# Computed nanobody designs against the acyl-CoA thioesterase YigI

Target, medium/long-chain acyl-CoA thioesterase YigI: MVPMHKAQDPHFVERVRASFARQPAMVLIGASMPVVEAGYTEIHLPHKPHITQQHGYIHGGVVGMIADSAAGYAASTLTAHETGVLTVEYKLNLLAPAEGQLLIAEGSVVRYGRTLIVTRAEVLAVKHGKKTLCALMQQTIMAVHGKKEKAPQDPLEERQTWNIRA

Starting design, a nanobody (VHH) numbered sequentially along its chain: QVQLVETGGGLVQAGGSLRLSCAASGNIYRILMMGWYRQAPGKQRELVAAIFESGVTNYADSVQGRFTISRDNAKNAVYLQMNSLTPEDTAVYFCNALVYLRGSPRDVYDYWGQGTQVTVSS

Predicted complex (target, then binder):
């Protein structure tokens, strides 16, 4: 029996969604994060002209942005509310053109350790019902215990460290 | 399965307006995108406008500023307000949806309506 990942923070969905909403880069490219589960996230990115490279495919750097965030937030779903995450490194392989109506970045935790968390992101290009793997990322994340992600001054959005910030 | 039902097409004089509607029904878990494509005789089907789950919209350059896509999530419906119509807008307009179905929540399915004719007379 492989256990599903268990979140340490019962409010992780609100915490992770608040963090995503505060990321101006995601707003700029038009990304959303409709799925937030323990150890798993999805970031969806509609195809738009302003984020394409010279041949009309979504720019590889933008693909990297959503892969990085999906994998990072997947780790954040499993941390305690007082534990932050920092990206240590990642490797991105661009495997196929990022074409179609939207990209879906699926972030998942491969292994949750006390200090190091290994995650993966798969980016799927969706074109009229066909999903094509266009990128693969493996990411190493450091857990930073006893620290909260800094948030704006609006406590109702709970920008990472919900209850412990009061 | 999923069924898309379009309404609102017809004949209109140049400069006029039409509003298309499309409602989705069936075993839908989530709608990732709904939108409108059109196909004129002898031409390939082309995107007109799309609205995504997040609310982000896309428009073809040829309709930007004249057409507005909107939706009603409670009815799983999408609408296309078409203003300042020209004869070049004459086509069959097809509703399109990308969805996840109940029972297959990670497989993306592509559904199309039967199309509604829009004719813009000069």

Every structure and every outcome described here is a model's prediction; none has been measured in an experiment.

## Ser54 to Leu, Leu98 to Phe

The starting design serves as the first working design. One swap is in CDR2, where the binder's Ser54 makes only slight contact with Ser32 and Pro46 of the target. The other is in CDR3, where Leu98 rests against the target's Gln101 and His128.

There is reason to expect that Ser54 to Leu with Leu98 to Phe makes binding to the target much weaker. The working design stays as it is. The model no longer places the binder with confidence, so there are no new contacts to read. Phe is bulkier than Leu and may fit poorly beside Gln101, but the two swaps are not separated.

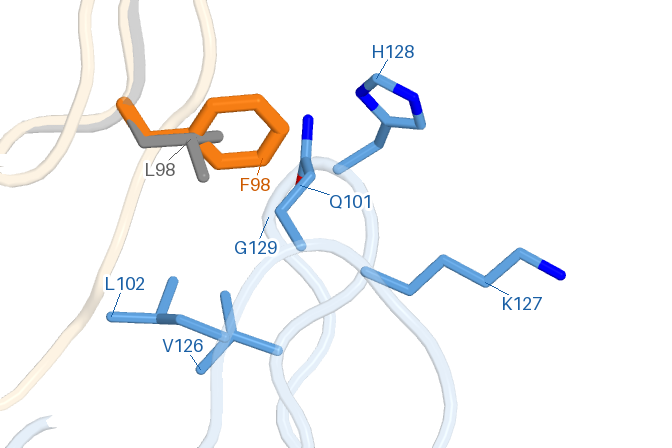
Close-up of Leu98 to Phe laid onto the earlier design's pose, with the old side chain gray, the new one orange and target residues including Gln101, Val126 and His128 blue. Each close-up shows one of several predicted models, with close polar atoms joined by dashes; the discussion ignores those that don't recur across predictions.

## Leu98 to Ile, Tyr100 to Lys, Arg102 to Lys, Ser104 to His

All four swaps are in CDR3 of the binder. Leu98 lies against the target's Gln101 and His128, and Tyr100 has slight contact with Glu42, Ile104 and Lys131. Arg102 and Ser104 have no steady contact with the target.

Once these four swaps are in the sequence, affinity is predicted to be higher, and all four are carried forward. Ile98 now sits against Gln101 and Val126, while Lys100 forms a salt bridge with Glu42. Lys102 and His104 still touch nothing steadily. Elsewhere, the side chain of Arg30 hydrogen-bonds to the backbone of Pro34 and Leu32 reaches His44, while Val108 loses Val126 and Trp112 loses His128. The opposite charges of Lys100 and Glu42 are a likely source of the gain, though the swaps arrive together.

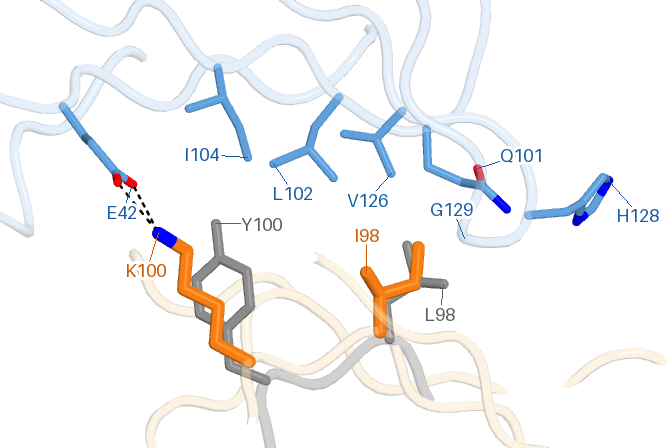
Close-up of Leu98 to Ile and Tyr100 to Lys, with target residues including Glu42, Gln101 and Val126.

## Arg30 to Lys, Leu32 to Glu, Arg106 to Tyr, Val108 to Thr

Two of these swaps are in CDR1 and two in CDR3. In the working design, Arg30 rests on the target's Pro34 and hydrogen-bonds to its backbone, and Leu32 sits against His44. Arg106 lies along Tyr40 and uses its own backbone to hydrogen-bond with Lys131, which Val108 also touches.

Introduced into this binder, the set is predicted to be a large setback for binding, and it is dropped. No reliable pose comes out of the model, so the new side chains cannot be assigned contacts. One plausible contributor is Glu32, which puts a charge where a greasy side chain had been, but no single swap can be blamed.

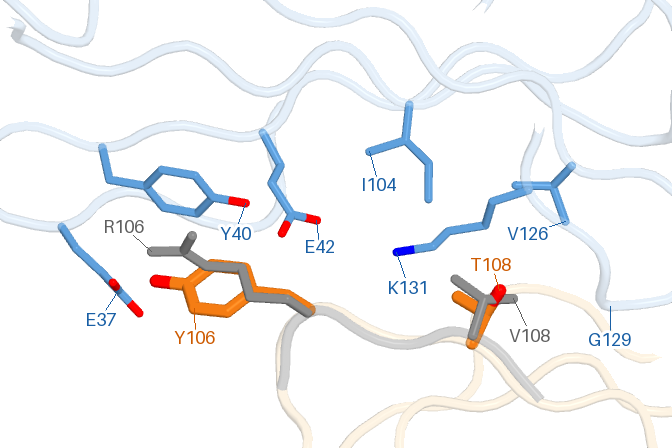
Close-up of Arg106 to Tyr and Val108 to Thr laid onto the earlier design's pose, with target residues including Tyr40, Glu42 and Lys131.

## Leu32 to Val, Glu53 to Leu, Val108 to Leu, Asp110 to Leu

This round spans all three CDRs. Leu32 contacts the target's His44, and Glu53 in CDR2 lightly meets Pro34 and His44. In CDR3, Val108 lies against Lys131, and Asp110 against His128 and Gly129.

There is reason to expect that this combination makes binding to the target far weaker, so the working design is unchanged. The binder again lacks a dependable predicted position. The set removes two negative charges, and losing the acid beside His128 may matter, although the four effects remain entangled.

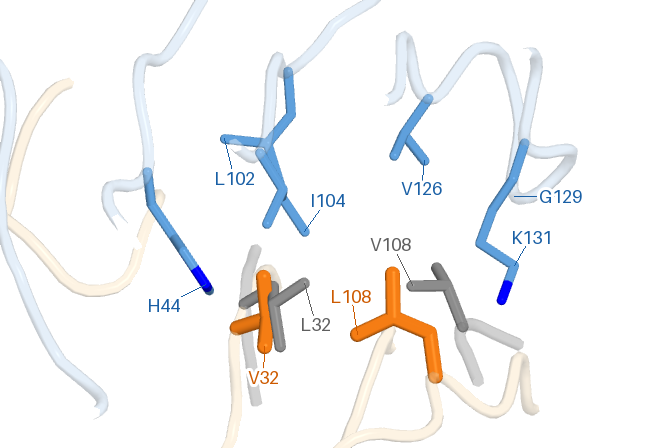
Close-up of Val108 to Leu and Leu32 to Val, with target residues including His44, Val126 and Lys131.

## Ser54 to Asp, Pro105 to Leu, Asp107 to Trp, Tyr109 to His

Ser54 is in CDR2 and the other three positions are in CDR3. All four have light contacts at most: Ser54 with the target's Ser32 and Pro46, Pro105 with Glu42, Asp107 with Lys131, and Tyr109 with Gly129.

Once these swaps are in the sequence, affinity is predicted to be much lower, and none is kept. The model cannot settle on a pose. The contacts being replaced are too slight to explain so large a drop, and the round does not show which swap is responsible.

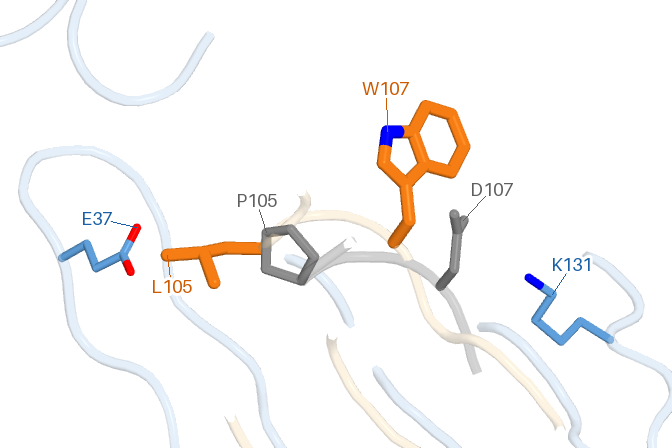
Close-up of Asp107 to Trp and Pro105 to Leu, with the target's Glu37 and Lys131.

## Leu32 to Tyr

This round makes a single swap in CDR1. Leu32 sits against the target's His44 in the working design.

Introduced into this binder, Leu32 to Tyr is predicted to be a large setback for binding, and Leu32 stays. The predicted placement becomes unreliable. Here the effect belongs to one swap: Tyr is larger and more polar than Leu, and the site probably has little tolerance for that change.

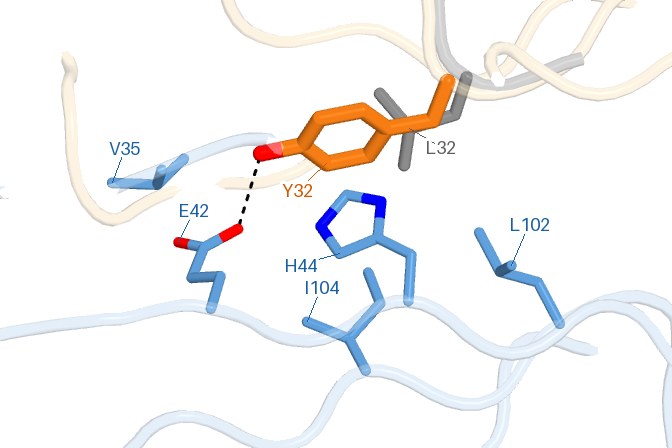
Close-up of Leu32 to Tyr, with target residues including Glu42, His44 and Leu102.

## Arg30 to Met, Phe52 to Trp

Arg30, in CDR1, rests on the target's Pro34 and hydrogen-bonds to its backbone. Phe52, in CDR2, lies against Pro46, Gln101 and Leu102.

There is reason to expect that Arg30 to Met with Phe52 to Trp makes binding to the target stronger, and both swaps join the working design. Met30 keeps its contact with Pro34 but gives up the hydrogen bond, and Trp52 touches the same three residues as Phe52. Nearby, Glu53 gains a hydrogen bond to Ser32 and contact with Pro34, while Met33 loses Gln101 and Ile98 loses Val126. Uncharged Met may suit nonpolar Pro34 well, but this round cannot divide the gain between the two swaps.

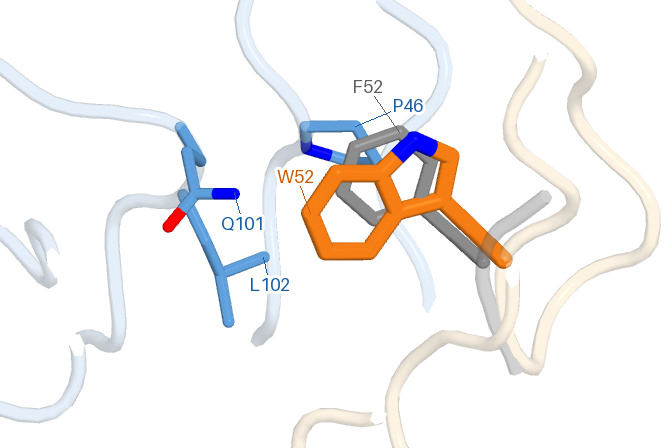
Close-up of Phe52 to Trp, with the target's Pro46, Gln101 and Leu102.

## Leu32 to Ser, Glu53 to Asp

Leu32 in CDR1 contacts the target's His44. Glu53 in CDR2 hydrogen-bonds to Ser32 and rests against Pro34.

Once Leu32 to Ser and Glu53 to Asp are in the sequence, affinity is predicted to be lower, and the working design stands. Ser32 of the binder hydrogen-bonds to His44, and Asp53 keeps the bond to the target's Ser32 but not the contact with Pro34. Trp52 no longer lies against Gln101 or Leu102, though its side chain now hydrogen-bonds to the Gln101 backbone. Arg106 loses its backbone hydrogen bond to Lys131, while Met33 gains Gln101 and Tyr37 gains His128. Both new side chains are smaller, which probably costs packing, but their shares are unknown.

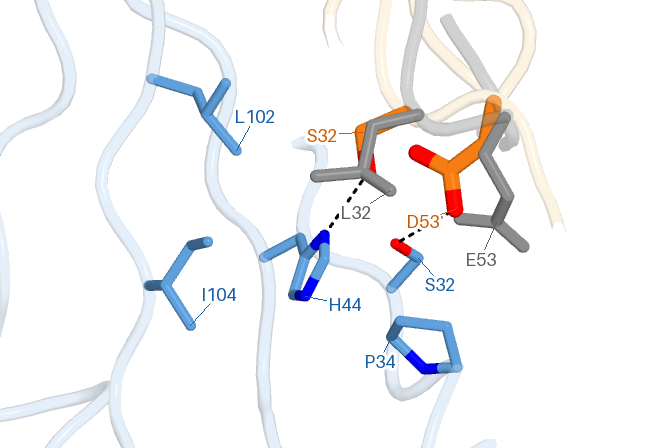
Close-up of Glu53 to Asp and Leu32 to Ser, with target residues including Ser32, Pro34 and His44.

## Tyr29 to Trp, Leu32 to Phe, Ile98 to Val, Val108 to Ile

Tyr29 and Leu32 are in CDR1, Ile98 and Val108 in CDR3. Tyr29 has no steady contact with the target, Leu32 lies against His44, Ile98 lightly meets Gln101, and Val108 rests on Val126 and Lys131.

Introduced into this binder, the four swaps are predicted to be a large setback for binding, and they are discarded. The model offers no trustworthy pose. Phe32 is larger than Leu, as Tyr32 was, so crowding there is a reasonable suspicion, not an isolated cause.

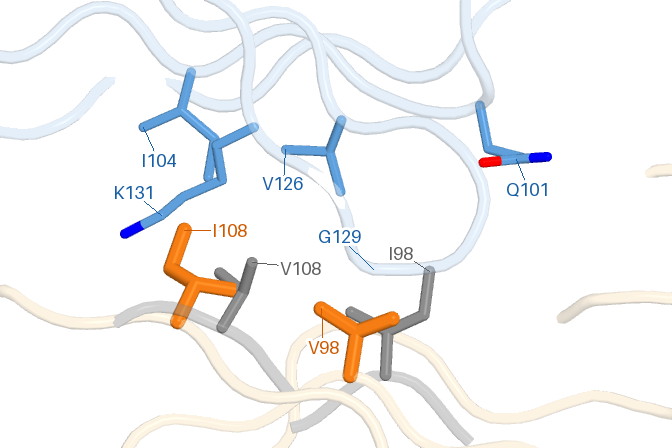
Close-up of Val108 to Ile and Ile98 to Val, with target residues including Gln101, Val126 and Lys131.

## Arg106 to Pro

Arg106, in CDR3, is richly connected in the working design. It forms a salt bridge with the target's Glu37, hydrogen-bonds to Tyr40 and lies against it, and its backbone hydrogen-bonds to Lys131.

There is reason to expect that Arg106 to Pro makes binding to the target much weaker, so Arg106 remains. Pro106 has no steady contact with the target. As the only swap, it carries the effect, and the likely reason is that Pro has neither the charge nor the polar side chain to replace what Arg provides.

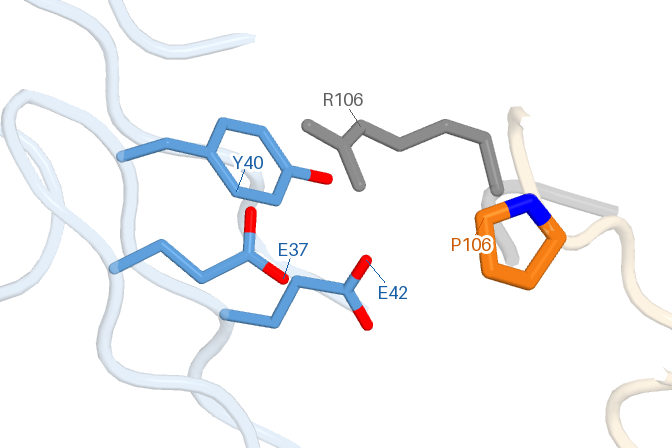
Close-up of Arg106 to Pro, with the target's Glu37, Tyr40 and Glu42.

## Met33 to Tyr

Met33, in CDR1, has only a marginal contact with the target's Gln101.

Once Met33 to Tyr is in the sequence, affinity is predicted to be higher, and the swap is carried forward. Tyr33 lies firmly against Gln101. Around it, the Trp52 side chain hydrogen-bonds to the Gln101 backbone, the Thr57 backbone hydrogen-bonds to Lys48, and Asn58 rests on Lys48. In exchange, Leu32 loses His44, Tyr37 loses its hydrogen bond to Gln101, and Trp52 loses Leu102. The broad aromatic ring of Tyr probably covers Gln101 better than Met does.

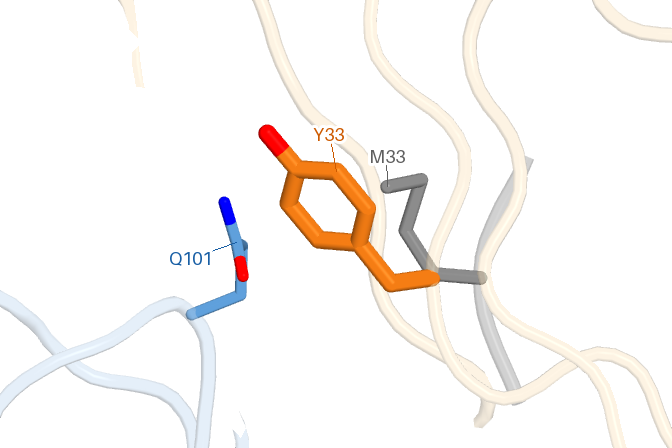
Close-up of Met33 to Tyr, with the target's Gln101.

## Trp52 to Phe

Trp52, in CDR2, sits against the target's Pro46 and Gln101, and its side chain hydrogen-bonds to the Gln101 backbone.

Introduced into this binder, Trp52 to Phe is predicted to be a neutral change for binding, and Trp52 is kept. Phe52 lies against Pro46, Gln101 and Leu102. Leu32 regains His44, and Asn58 exchanges its contact with Lys48 for a side-chain hydrogen bond to the His47 backbone. Phe cannot make Trp's hydrogen bond, but both are flat and aromatic, which may be what counts most here.

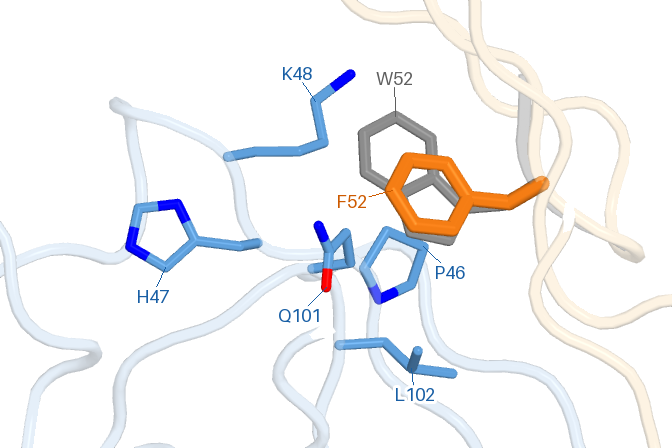
Close-up of Trp52 to Phe, with target residues including Pro46, Gln101 and Leu102.

## Tyr109 to Phe, Asp110 to Glu

Both positions are in CDR3. Tyr109 has no steady contact with the target, while Asp110 hydrogen-bonds to His128 and lies against it.

There is reason to expect that Tyr109 to Phe with Asp110 to Glu makes binding to the target neither stronger nor weaker, and the working design is left alone. Glu110 keeps both interactions with His128, and Phe109 adds a faint contact with Gly129. Leu32 gains His44, while Ile98 and Trp112 lose His128. Glu carries the same negative charge as Asp, which probably explains why the interaction survives.

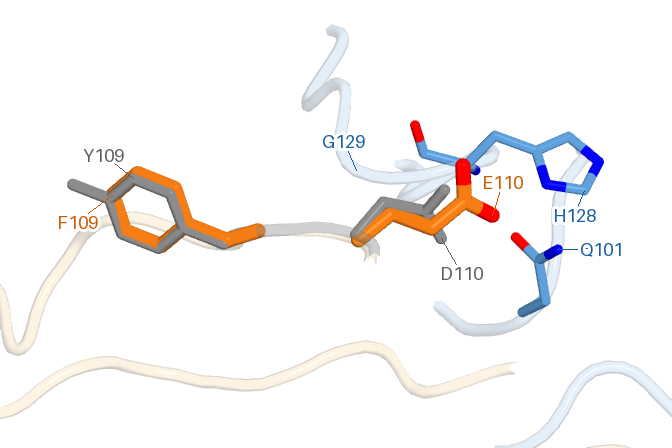
Close-up of Asp110 to Glu and Tyr109 to Phe, with the target's Gln101, His128 and Gly129.

## Trp52 to Met, Glu53 to Tyr, Ile98 to Tyr, Asp110 to His

The first two swaps are in CDR2 and the others in CDR3. Trp52 engages the target's Pro46 and Gln101, and Glu53 hydrogen-bonds to Ser32. Ile98 rests against Gln101, Val126 and His128, and Asp110 hydrogen-bonds to His128.

Once these four swaps are in the sequence, affinity is predicted to be far lower, and they are not adopted. The model is left without a convincing pose. Replacing the acid at 110 with His removes a negative charge facing His128, a plausible part of the loss, but the other three swaps may contribute as much.

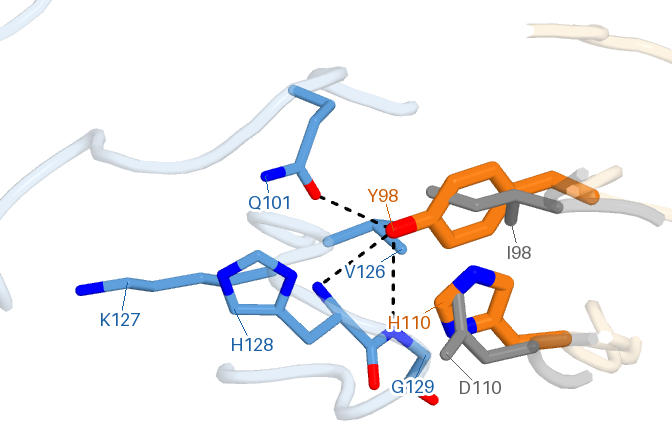
Close-up of Ile98 to Tyr and Asp110 to His, with target residues including Gln101, Val126 and His128.

## Val56 to Trp, Asn58 to Asp, Arg106 to Leu, Asp110 to Ser

In CDR2, Val56 lies against the target's Pro46 and Lys48, and Asn58 against Lys48. In CDR3, Arg106 hydrogen-bonds to Tyr40, rests on it, and bonds through its backbone to Lys131, while Asp110 hydrogen-bonds to His128.

Introduced into this binder, the set is predicted to be a setback for binding, and the working design holds. Trp56 keeps both of Val56's contacts, but Asp58 has none that is steady. Leu106 retains only the backbone bond to Lys131, Ser110 touches His128 without the hydrogen bond, and Thr57 loses its backbone bond to Lys48. The shared loss of polar contacts is a likely reason, with no way to rank the swaps.

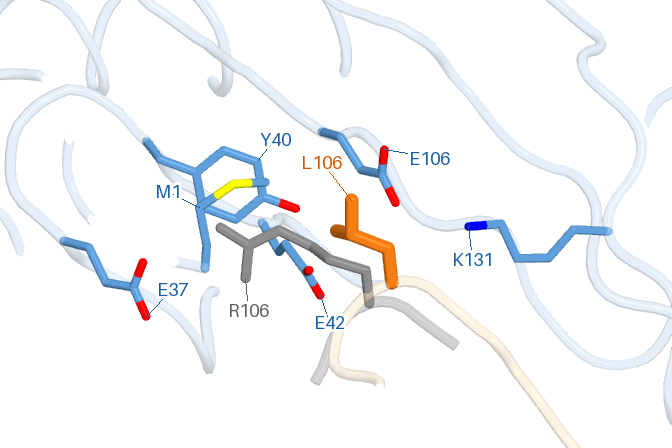
Close-up of Arg106 to Leu, with target residues including Glu37, Tyr40 and Lys131.

## Trp52 to Phe, Lys100 to Tyr

Trp52 in CDR2 lies against the target's Pro46 and Gln101 and hydrogen-bonds to the Gln101 backbone. Lys100 in CDR3 forms a salt bridge with Glu42.

There is reason to expect that Trp52 to Phe with Lys100 to Tyr makes binding to the target neither stronger nor weaker, and neither swap is kept. Phe52 again meets Pro46, Gln101 and Leu102, and Tyr100 hydrogen-bonds to Glu42 and rests against it. Asn58 now hydrogen-bonds to Lys48 and the His47 backbone, and Val108 reaches Lys130, but Glu53 loses Ser32. Tyr can replace a charge pair with a polar contact, which may keep the balance level.

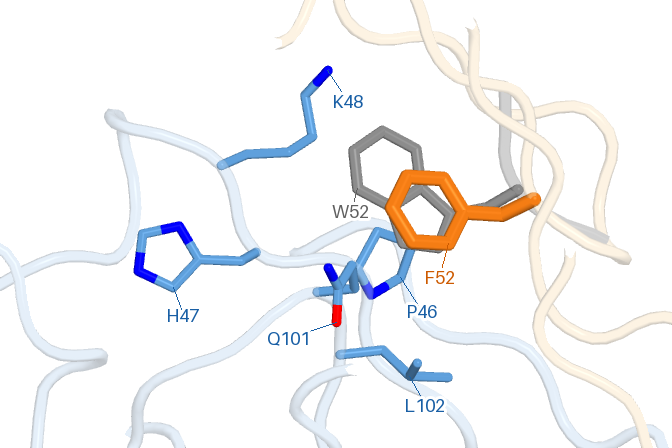
Close-up of Trp52 to Phe, with target residues including Pro46, Gln101 and Leu102.

## The final design

The best design overall is the one reached with Met33 to Tyr. It also carries Met30, Trp52, Ile98, Lys100, Lys102 and His104, and its binding is predicted to be far better than that of the starting design.

Final design: QVQLVETGGGLVQAGGSLRLSCAASGNIYMILYMGWYRQAPGKQRELVAAIWESGVTNYADSVQGRFTISRDNAKNAVYLQMNSLTPEDTAVYFCNAIVKLKGHPRDVYDYWGQGTQVTVSS

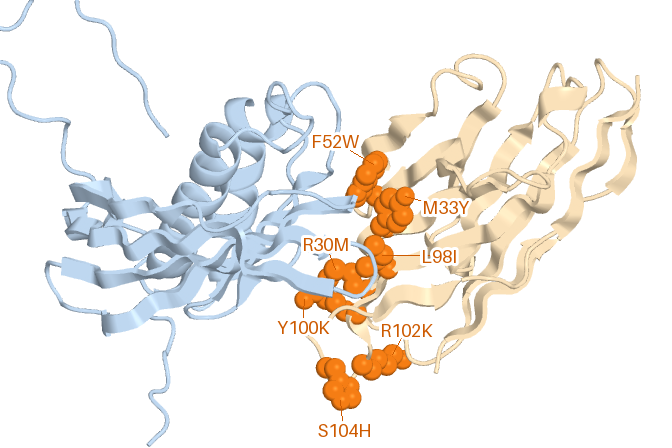
The whole final complex, with the target pale blue, the binder pale orange and the side chains that differ from the start shown as orange spheres.

## What this target wants from a binder

The predictions favor an aromatic patch over the target's Gln101 and Pro46. Tyr33 is the clearest gain, since it was tested alone. At position 52, Trp and Phe appear interchangeable in the final context, while Met appears only in a failed combination.

Position 32 favors Leu. Tyr alone is predicted to be very harmful, and Val, Glu, Ser and Phe all sit in losing sets. Position 98 has done best with Ile, against Gln101, Val126 and His128, though its share of the gain is unproven.

Charge matters at the CDR3 end. Arg106 serves Tyr40 and Lys131 and, in some models, Glu37 or Glu42; Pro there is predicted to be very costly. An acid at 110 suits His128, with Asp and Glu both acceptable, whereas Leu, His and Ser occur only in losing sets. Position 100 needs a partner for Glu42, and either Lys or Tyr appears to serve.

Around the edge, Met30 beside Pro34 and Glu53 near Ser32 are worth keeping, with less certainty. The predictions advise against bulk or charge at position 32, losing Arg106, and changing several contact residues at once, which also hides the cause of any failure.